# An antibody Fv against a Bacteroidota HMA domain

This site, on an HMA domain-containing protein from Bacteroidota, asks a binder to cover a largely polar surface. Its helices mix glutamates with small nonpolar patches, and the adjoining loops and strands expose backbone groups. Burying such groups strips away their water, so the binder has to offer hydrogen bonds or opposite charges in return.

Target sequence: MQTLRFTTSINCGNCVRAVTPALNELAGAGNWQVDTAVPEKVLTVQSDKLTPEQVVAAVQEEGFEITEA

Starting Fv: VH: QVQLVQSGAEVKKPGSSVKVSCKASGGSSSFRAGSWVRQAPGQGLEWMGGISIVFGKANYAQKFQGRVTITADESTSTAYMELSSLRSEDTAVYYCARKGSNSPEDTGGAPNALAIWGQGTTVTVSS VL: QSALTQPASVSASPGQSITISCTGTSSEIGDDNLVSWYQQHPGKAPKLLIFDDDDRPSGVSHRFSGSKSGNTASLTISGLQAEDEADYYCSSYLDGGRWVFGTGTKVTVL

Computed backbone of the complex, before any changes:
């Protein structure tokens, strides 16, 4: 199990709602978290199989900026 | 400043099919999730279905399940909607639309709404 | 079935305020369903007015405001102007990347 980390523009509760279906499908519910309380809006994803590129693509499709931390 | 440009108007006979294209230009690839919405003359907006390019998955409104196929070509940033077994009731304007984004390149950061619309494609089904 | 319920028409004089309701089931308009509103002039594509229940995109007049309570969303247009004469649609984002639109409201400026 690896933890992938990203800086994002997912900056509010409604933004988290917007990405939730995609991140649940990609990583599974409970295997990702967004910390909107920090300036970086850090997304963490726990997975044995996902690449950072897959996470970036899914989040970008939902309308958010994201870069690997 | 993503723009969605749709293919031109079509006149079709009942029982045939139509395939409408929707090409995205400008902006970033973050606008890949797309939907199709139609509007019959004098009627309201009706969501038909959508596609995630990243997941390669389409979903459809129950009313259109079995008659509509939505696909995308990531290399050309183009989505397609094909409606088969056309009837006169399918005469409508067909729009493609996409979610906005939380970025300065968007029209106000609306990732939870259909912020970007194509110009519409008129499909007329007549015998 | 598949449409959120809106009044068919609303009219008022210039300068007045109007409110358009949008009602769905608890699975269509609930705490987890974000509502958006669209304006459509004749012959034009819809234009986004409100997203996330009550937020305005940049460039949209502050005369437009949104709210949601229970299973009903509302669009208020204050200071009604002639160019506000159009059709207005609500929409809700559902689970699984699905959308539903309201039946539409024609606004007439008297």
């Amino acid at each position: 199990m690896q933890t992938l980390r990203f800086t994002t523009s997912i900056n509010c509760g409604n933004c988290v709602r917007a990405v939730t279906p995609a991140l649940n499908e990609l990583a599974g519910a409970g295997n990702w978290q967004v910390d909107t309380a920090v300036p970086e809006k850090v997304l963490t994803v726990q997975s044995d199989k996902l690449t950072p590129e897959q996470v970036v693509a899914a989040v970008q499709e939902e309308g958010f900026e994201i870069t690997e931390a | 400043q993503v723009q969605l440009v749709q293919s031109g108007a079509e006149v079709k006979k009942p029982g045939s099919s139509v395939k409408v294209s929707c090409k995205a230009s400008g902006g970033s690839s973050s606008f890949r999730a797309g939907s199709w919405v139609r509007q019959a003359p004098g009627q309201g907006l009706e969501w038909m279905g959508g596609i995630s390019i990243v997941f390669g998955k389409a979903n459809y409104a129950q009313k259109f399940q079995g008659r509509v196929t939505i696909t995308a070509d990531e290399s050309t940033s183009t989505a397609y909607m094909e409606l088969s077994s056309l009837r006169s009731e399918d005469t409508a304007v067909y729009y493609c639309a996409r979610k906005g984004s939380n970025s300065p390149e968007d029209t106000g950061g609306a990732p939870n709404a259909l912020a970007i619309w194509g110009q519409g494609t008129t499909v007329t089904v007549s015998s | 079935q598949s449409a959120l319920t809106q009044p068919a028409s609303v009219s008022a004089s210039p300068g007045q305020s109007i409110t358009i309701s949008c009602t769905g089931t608890s699975s269509e308009i609930g705490d987890d369903n974000l509502v958006s509103w669209y304006q459509q002039h004749p012959g034009k594509a819809p234009k986004l007015l409100i997203f996330d229940d009550d937020d305005r995109p940049s460039g949209v007049s502050h005369r437009f405001s949104g709210s949601k309570s229970g299973n009903t969303a509302s669009l208020t247009i204050s200071g009604l102007q002639a160019e506000d004469e159009a059709d207005y649609y609500c929409s809700s984002y559902l689970d699984g990347g699905r959308w539903v639109f309201g039946t539409g409201t024609k606004v007439t400026v008297l």

All structures and outcomes here are computed predictions, and none has been confirmed by experiment. H: and L: mark the binder's heavy and light chains, and target residues have no prefix. Numbering is sequential along each chain.

At the start, CDR-H1 and CDR-H2 surround E61, while H:K57 and H:K99 form salt bridges with E25 and E62, respectively. CDR-H3 follows the loop from G63 to E65 and reaches S9, and the light chain meets N14 and R17. Each variant is built on, and compared with, the incumbent, the best design so far.

## The helical face

The first variant combines H:A33G, H:F55R, H:G100Y and L:Y93F, and is predicted to destabilize the complex. In the incumbent, H:F55 lies against A22, E25 and L26, and H:A33 against E61. Arginine may suit that partly nonpolar patch less than a phenyl ring, despite the nearby acid, but the variant has no reliable pose to confirm this.

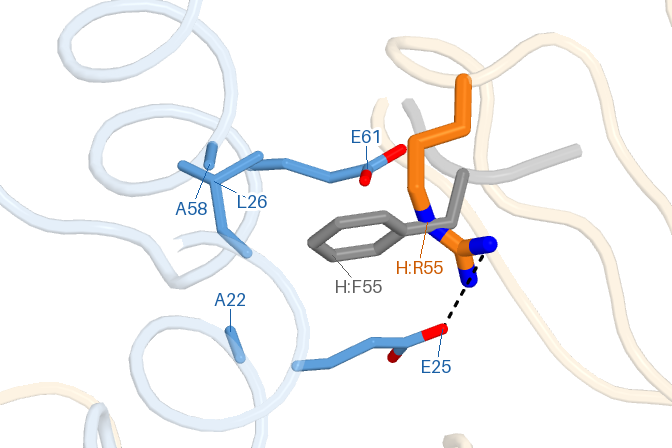
H:F55R near A22, E25 and L26, with the old side chain gray, the new one orange and target residues blue. Only one of the repeated predictions is pictured each time, with dashes for its possible hydrogen bonds; the description keeps to bonds found in a majority of the models.

H:A33N, H:K57R, L:L34W and L:D52K together bring a large predicted loss. L:L34 and L:D52 both rest on N14 in the incumbent, so a bulky indole could crowd that spot and a lysine could be repelled by R17. H:K57R keeps the charge that pairs with E25. The new contacts are too uncertain to single out a cause.

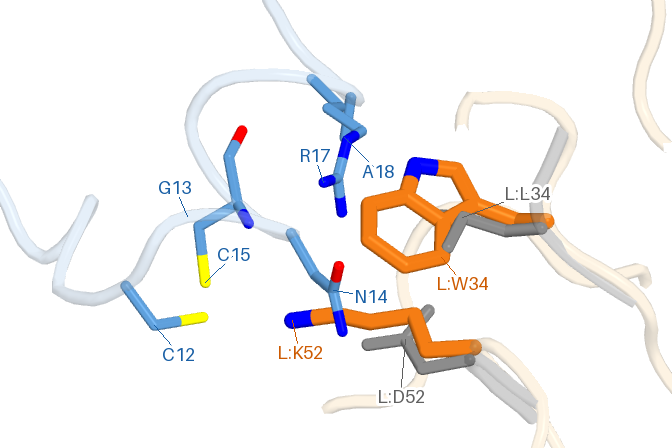
L:L34W and L:D52K, overlaid on the incumbent's pose near N14 and R17.

## The loops at S9 and G63, and their surroundings

With H:N102G, H:P111D and L:D52G, predicted affinity is far lower. H:N102 in CDR-H3 normally hydrogen-bonds to S9 and G63 and, like H:P111, leans on F64. No dependable pose emerges, but removing one side chain and charging the other plausibly leaves F64 poorly covered.

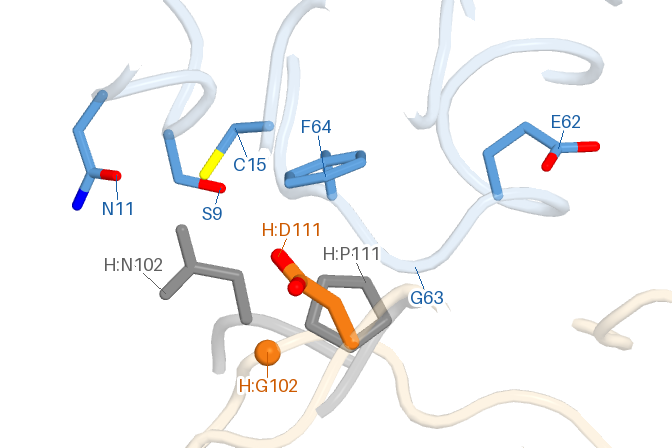
H:N102G and H:P111D, overlaid near S9, G63 and F64.

The combination of H:S30I, H:I53P and H:N102V is predicted to destabilize the complex strongly. The backbone of H:I53 hydrogen-bonds to E61 in the incumbent, and proline has no amide hydrogen to donate. Valine also lacks the side-chain amide that H:N102 offers S9, and H:S30I adds bulk beside Q60. With the pose unresolved, these effects cannot be separated.

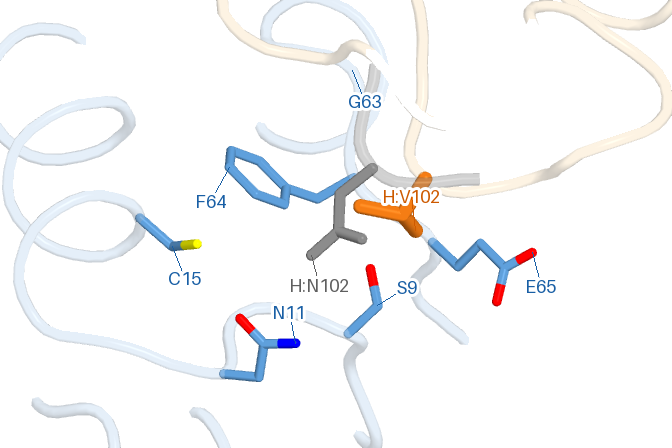
H:N102V beside S9, G63, F64 and E65.

Changing H:R32Y, H:K99G and H:G100A at once gives a large predicted loss. The incumbent sets H:R32 against E61 and pairs H:K99 with E62. Removing positive charge next to these glutamates is a likely cost, although the variant cannot be placed with confidence.

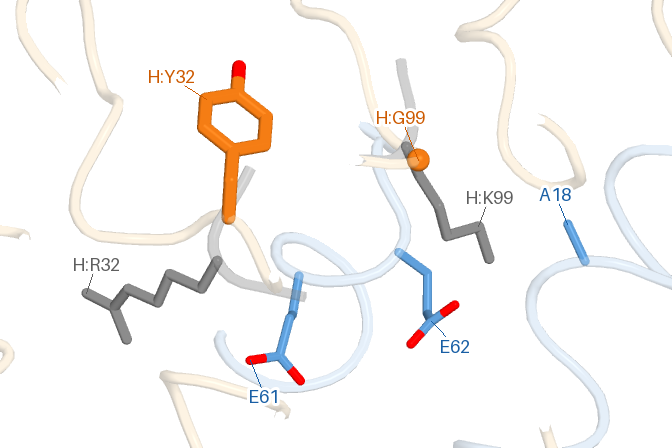
H:R32Y and H:K99G, overlaid near E61 and E62.

For H:S30G, H:S103R, H:P111L and H:N112S, predicted affinity is lower. The first three original residues touch Q60, E65 and F64, respectively, while H:N112 only grazes N14, C15 and A18. Arginine could in principle pair with E65, but no trustworthy pose shows it doing so. Losing the proline may loosen CDR-H3.

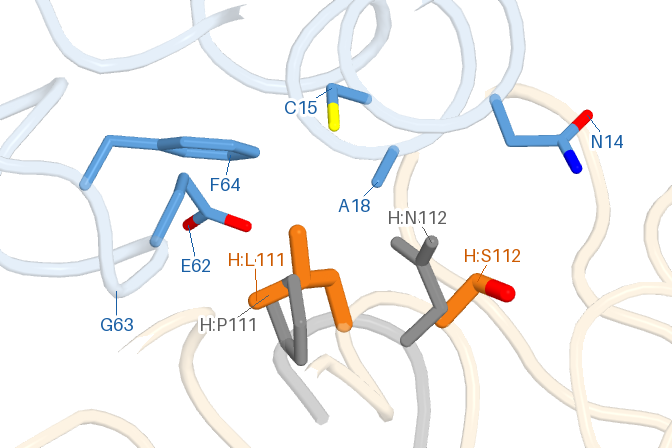
H:P111L and H:N112S near N14, C15, A18 and F64.

Pairing H:S101Y with L:D52S leaves predicted affinity about the same, and the incumbent stays. The tyrosine rests on E65 where serine rested on G63, and L:S52 loses steady contact with N14. The changes may each matter little, or they may cancel.

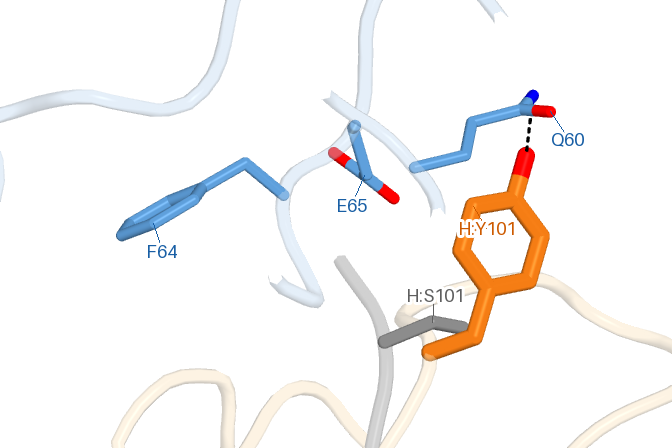
H:S101Y near Q60, F64 and E65, with the earlier binder overlaid on the new pose.

A variant carrying H:S29G, H:S52I, H:G100Q and L:D52R shows a large predicted loss. Isoleucine removes the hydroxyl through which H:S52 bonds to E61, and arginine puts a long cation beside N14. Either could be costly, but the modelled pose is too uncertain to tell.

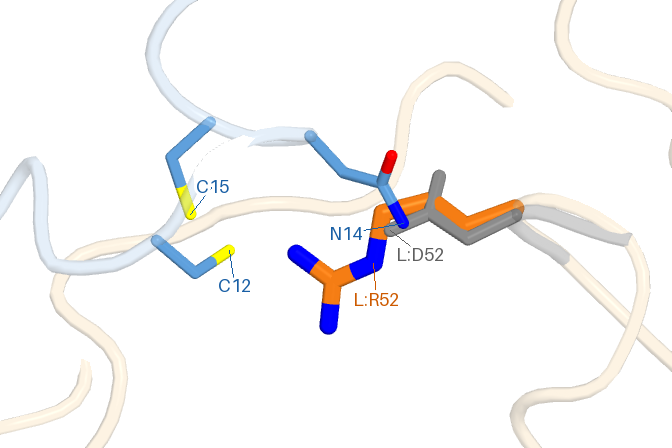
L:D52R, overlaid near C12, N14 and C15.

H:I53P, H:S101M, H:N102P and H:G108S are together predicted to destabilize the complex greatly. Both prolines replace residues whose backbones hydrogen-bond to the target, H:I53 to E61 and H:N102 to S9 and G63. Lost donors and restricted backbone angles are a reasonable explanation, though there is no reliable structure to check.

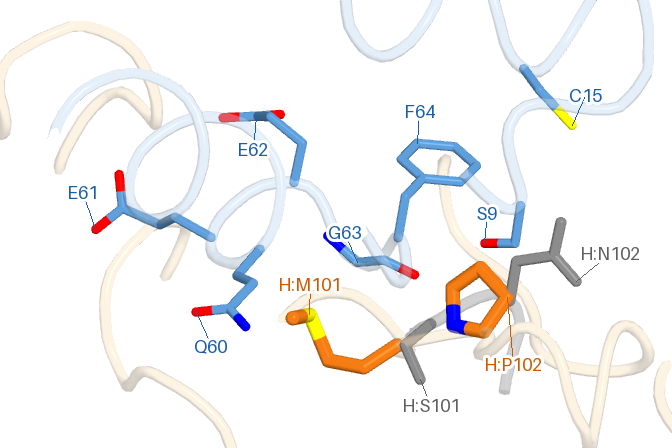
H:N102P and H:S101M, overlaid near S9, G63 and F64.

## The patch around A22 and A58

Next come H:A33V, H:V54I, H:F55Y and H:S103T, and predicted affinity is much lower. Each change is conservative, but each adds bulk. In the incumbent, H:A33 meets E61, H:V54 fits against A57, A58 and E61, and H:F55 covers A22, E25 and L26. This face may have little spare room, a tentative reading because the variant finds no convincing pose.

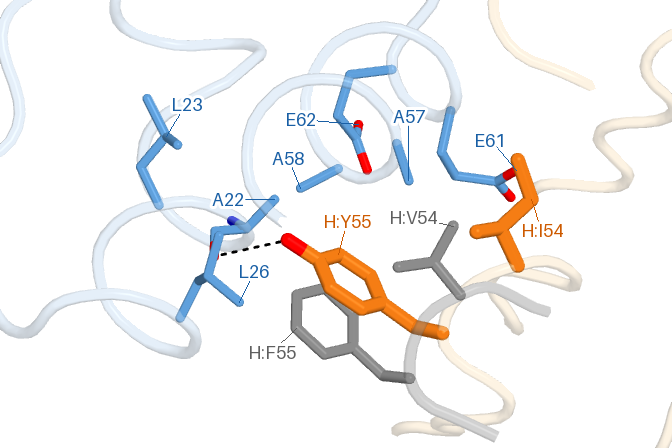
H:F55Y and H:V54I beside A22, L26, A57, A58 and E61.

## The strands at T7 and I66, and the rim from N11 to R17

H:P104F with L:L34F is predicted to stabilize the complex, and this variant becomes the incumbent. Where proline only brushed E65, H:F104 spreads over T7, T8, E65, I66 and T67, and its backbone hydrogen-bonds to E65. Phenylalanine supplies both a broad ring and the amide hydrogen that proline lacks. L:F34 keeps the contact with N14 and adds R17, so either change may contribute. Nearby, H:T107 bonds to N11, and H:N102 gains a backbone bond with E65 while losing its side-chain bond to S9.

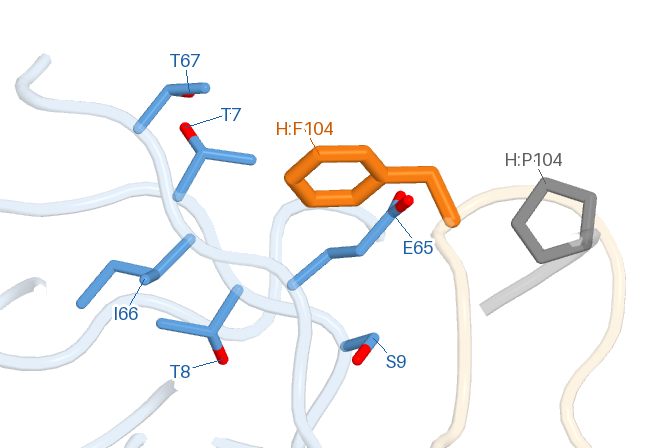
H:P104F near T7, T8, E65, I66 and T67, with the earlier binder overlaid on the new pose.

Adding H:K57Y, L:F34D and L:D52A produces a predicted loss. L:D34 forms a salt bridge with R17, but gives up the ring's packing on N14 and R17. H:Y57 scarcely reaches E25, the lysine's former partner, and L:A52 hardly meets N14. The backbone bond from L:D31 to R17 and some CDR-H3 packing on G63 also disappear. The new ion pair apparently cannot repay all this.

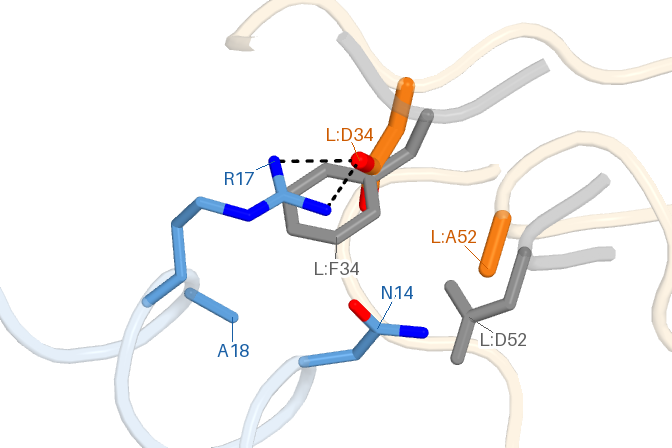
L:F34D and L:D52A beside N14, R17 and A18.

With H:A33S, H:F55Y, H:F104D and H:T107D, predicted affinity falls sharply. The changes remove the ring that covers the strands and the threonine that bonds to N11. No pose is dependable, but extra carboxylates seem ill suited to an acidic target, especially next to E65.

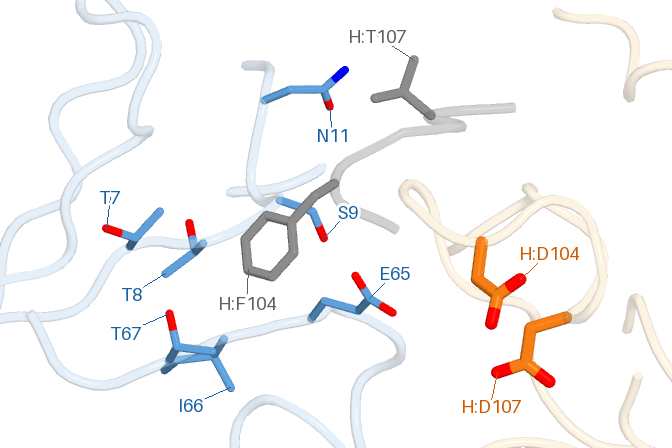
H:F104D and H:T107D, overlaid near T7, T8, N11 and E65.

H:S28T, H:N102I and H:T107P yield a predicted gain, and all are carried forward. H:I102 loses the asparagine's bond to N11 but keeps the backbone bonds to S9, G63 and E65, and packs against S9 as well as F64. This suggests that the backbone matters more here than the side-chain amide, and that the earlier valine variant may have suffered from its other changes. H:P107 bonds to N11 through its backbone, while H:T28 makes no lasting contact. Elsewhere, H:F104 trades I66 and T67 for S9, and H:N112 and L:D52 gain bonds to N14.

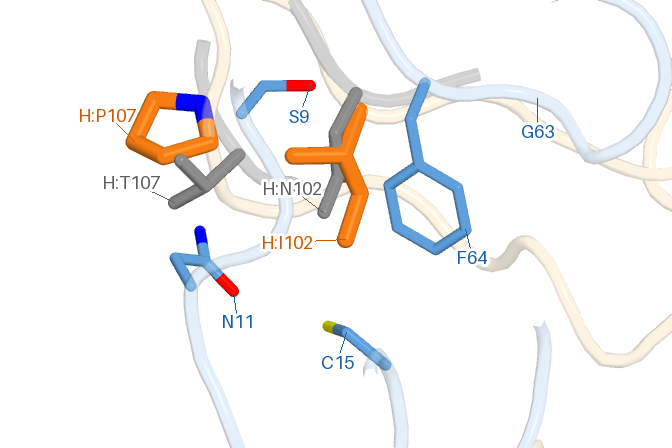
H:N102I and H:T107P near S9, N11, G63 and F64.

## The stretch from E61 to E65 and its flanks

The set H:I53V, H:S101M, H:S103T and L:G97H makes predicted affinity higher and becomes the incumbent. Methionine's flexible, nonpolar chain extends the contact with G63 to F64. In CDR-L3, where glycine had no steady contact, L:H97 lies against E61 and hydrogen-bonds to E62. H:V53 and H:T103 preserve their predecessors' contacts with E61 and E65. H:K99 also engages E62 more closely, although the recent bonds to N14 are lost. The methionine and histidine look like the main contributors, but neither is tested alone.

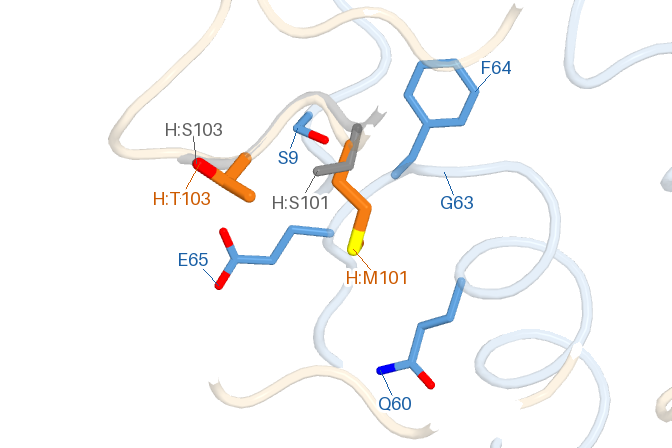
H:S101M and H:S103T beside G63, F64 and E65.

Introducing H:A33L, H:S52N, H:V53L and H:F104I is predicted to destabilize the complex severely. H:L33 and H:N52 make only glancing contact with E61, which loses its hydrogen bonds from H:S52 and H:V54, though H:L53 keeps its own. H:I104 retains the backbone bond to E65 without the ring's packing, and H:M101 leaves F64. Larger residues probably disturb the fit around E61 while the strands lose their cover.

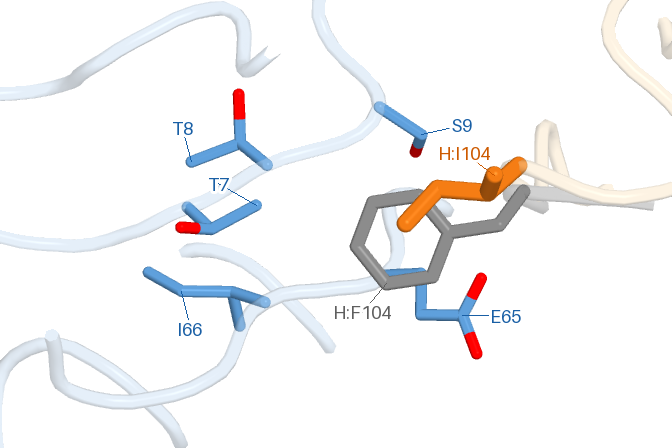
H:F104I near T7, T8, S9 and E65.

H:A33H, H:F104H, H:P111V and L:F34Q amount to a predicted loss. H:H104 adds a side-chain hydrogen bond to E65 but no longer covers T7, T8 and S9, and L:Q34 only skims N14 and R17. H:H33 and H:V111 keep the previous contacts, while H:K99 and H:M101 lose some packing. Exchanging the phenyl rings for polar groups seems to cost more than the new bond returns.

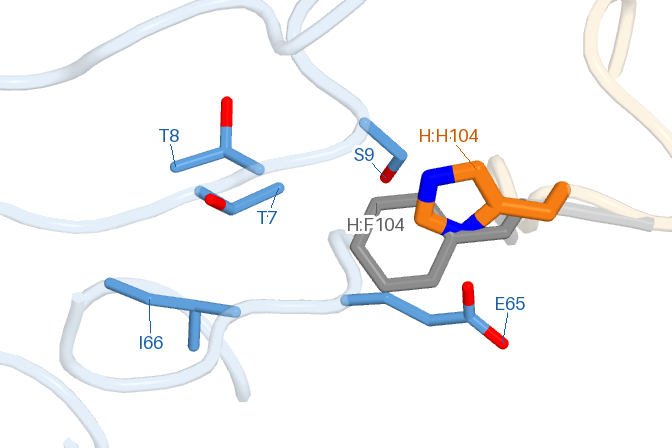
H:F104H beside T7, T8, S9 and E65.

With H:V54S and H:F104W, predicted affinity is lower. Tryptophan keeps the phenylalanine's contacts, extends to I66 and T67, and bonds to the backbone of T8. Serine gains hydrogen bonds to A57 and E61 but gives up valine's packing on A57, A58 and E61. That lost packing is the more visible suspect, since new polar bonds must compete with water, though a hidden cost of tryptophan cannot be excluded.

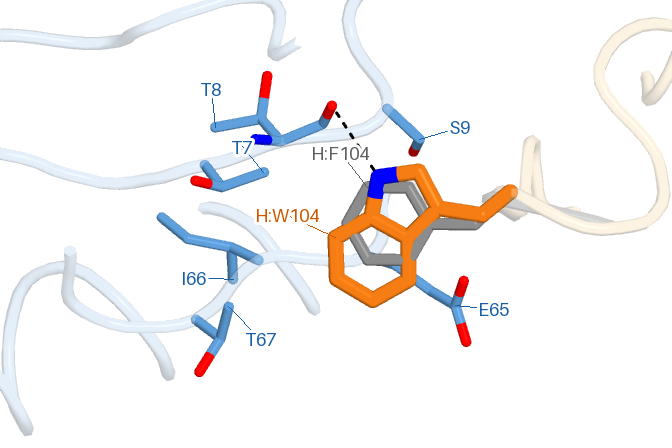
H:F104W near T7, T8, S9, E65, I66 and T67.

## The whole interface

The best design overall carries H:S28T, H:I53V, H:S101M, H:N102I, H:S103T, H:P104F, H:T107P, L:L34F and L:G97H. Its predicted affinity is far higher than that of the starting Fv, and its interface is modelled with moderate confidence.

Final Fv: VH: QVQLVQSGAEVKKPGSSVKVSCKASGGTSSFRAGSWVRQAPGQGLEWMGGISVVFGKANYAQKFQGRVTITADESTSTAYMELSSLRSEDTAVYYCARKGMITFEDPGGAPNALAIWGQGTTVTVSS VL: QSALTQPASVSASPGQSITISCTGTSSEIGDDNFVSWYQQHPGKAPKLLIFDDDDRPSGVSHRFSGSKSGNTASLTISGLQAEDEADYYCSSYLDGHRWVFGTGTKVTVL

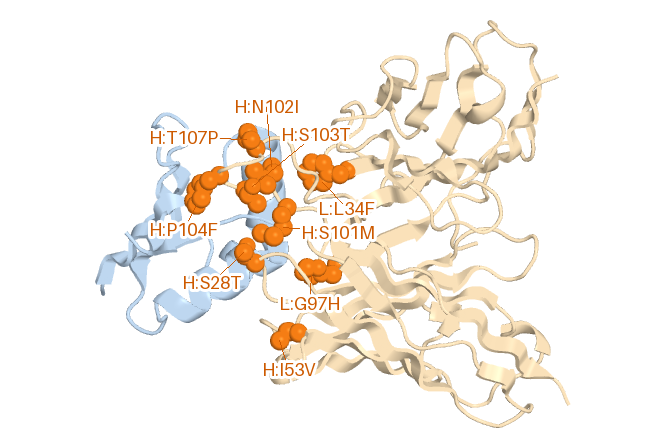
The final complex, with the target pale blue, the binder pale orange and side chains that differ from the start as orange spheres.

On the helical face, the predictions favor a compact fit around E61: a small H:A33, the hydroxyl of H:S52, and free backbone amides at H:V53 and H:V54. They favor nonpolar packing from H:V54 and H:F55, with H:R32, H:K57, H:K99 and L:H97 as basic or hydrogen-bonding neighbors for the glutamates.

Along the loops and strands, they favor a CDR-H3 that bonds through its backbone at H:I102, H:F104 and H:P107, while the nonpolar H:M101, H:I102 and H:P111 cover F64. Phenyl rings at H:F104 and L:F34 cover the surfaces around T8 and N14.

The predictions argue against added bulk around E61, proline at H:53 or H:102, removal of the salt-bridging lysines, and smaller or more polar replacements for H:V54, H:F104 and L:F34. Every variant changes several residues, so each of these preferences remains an inference from combinations.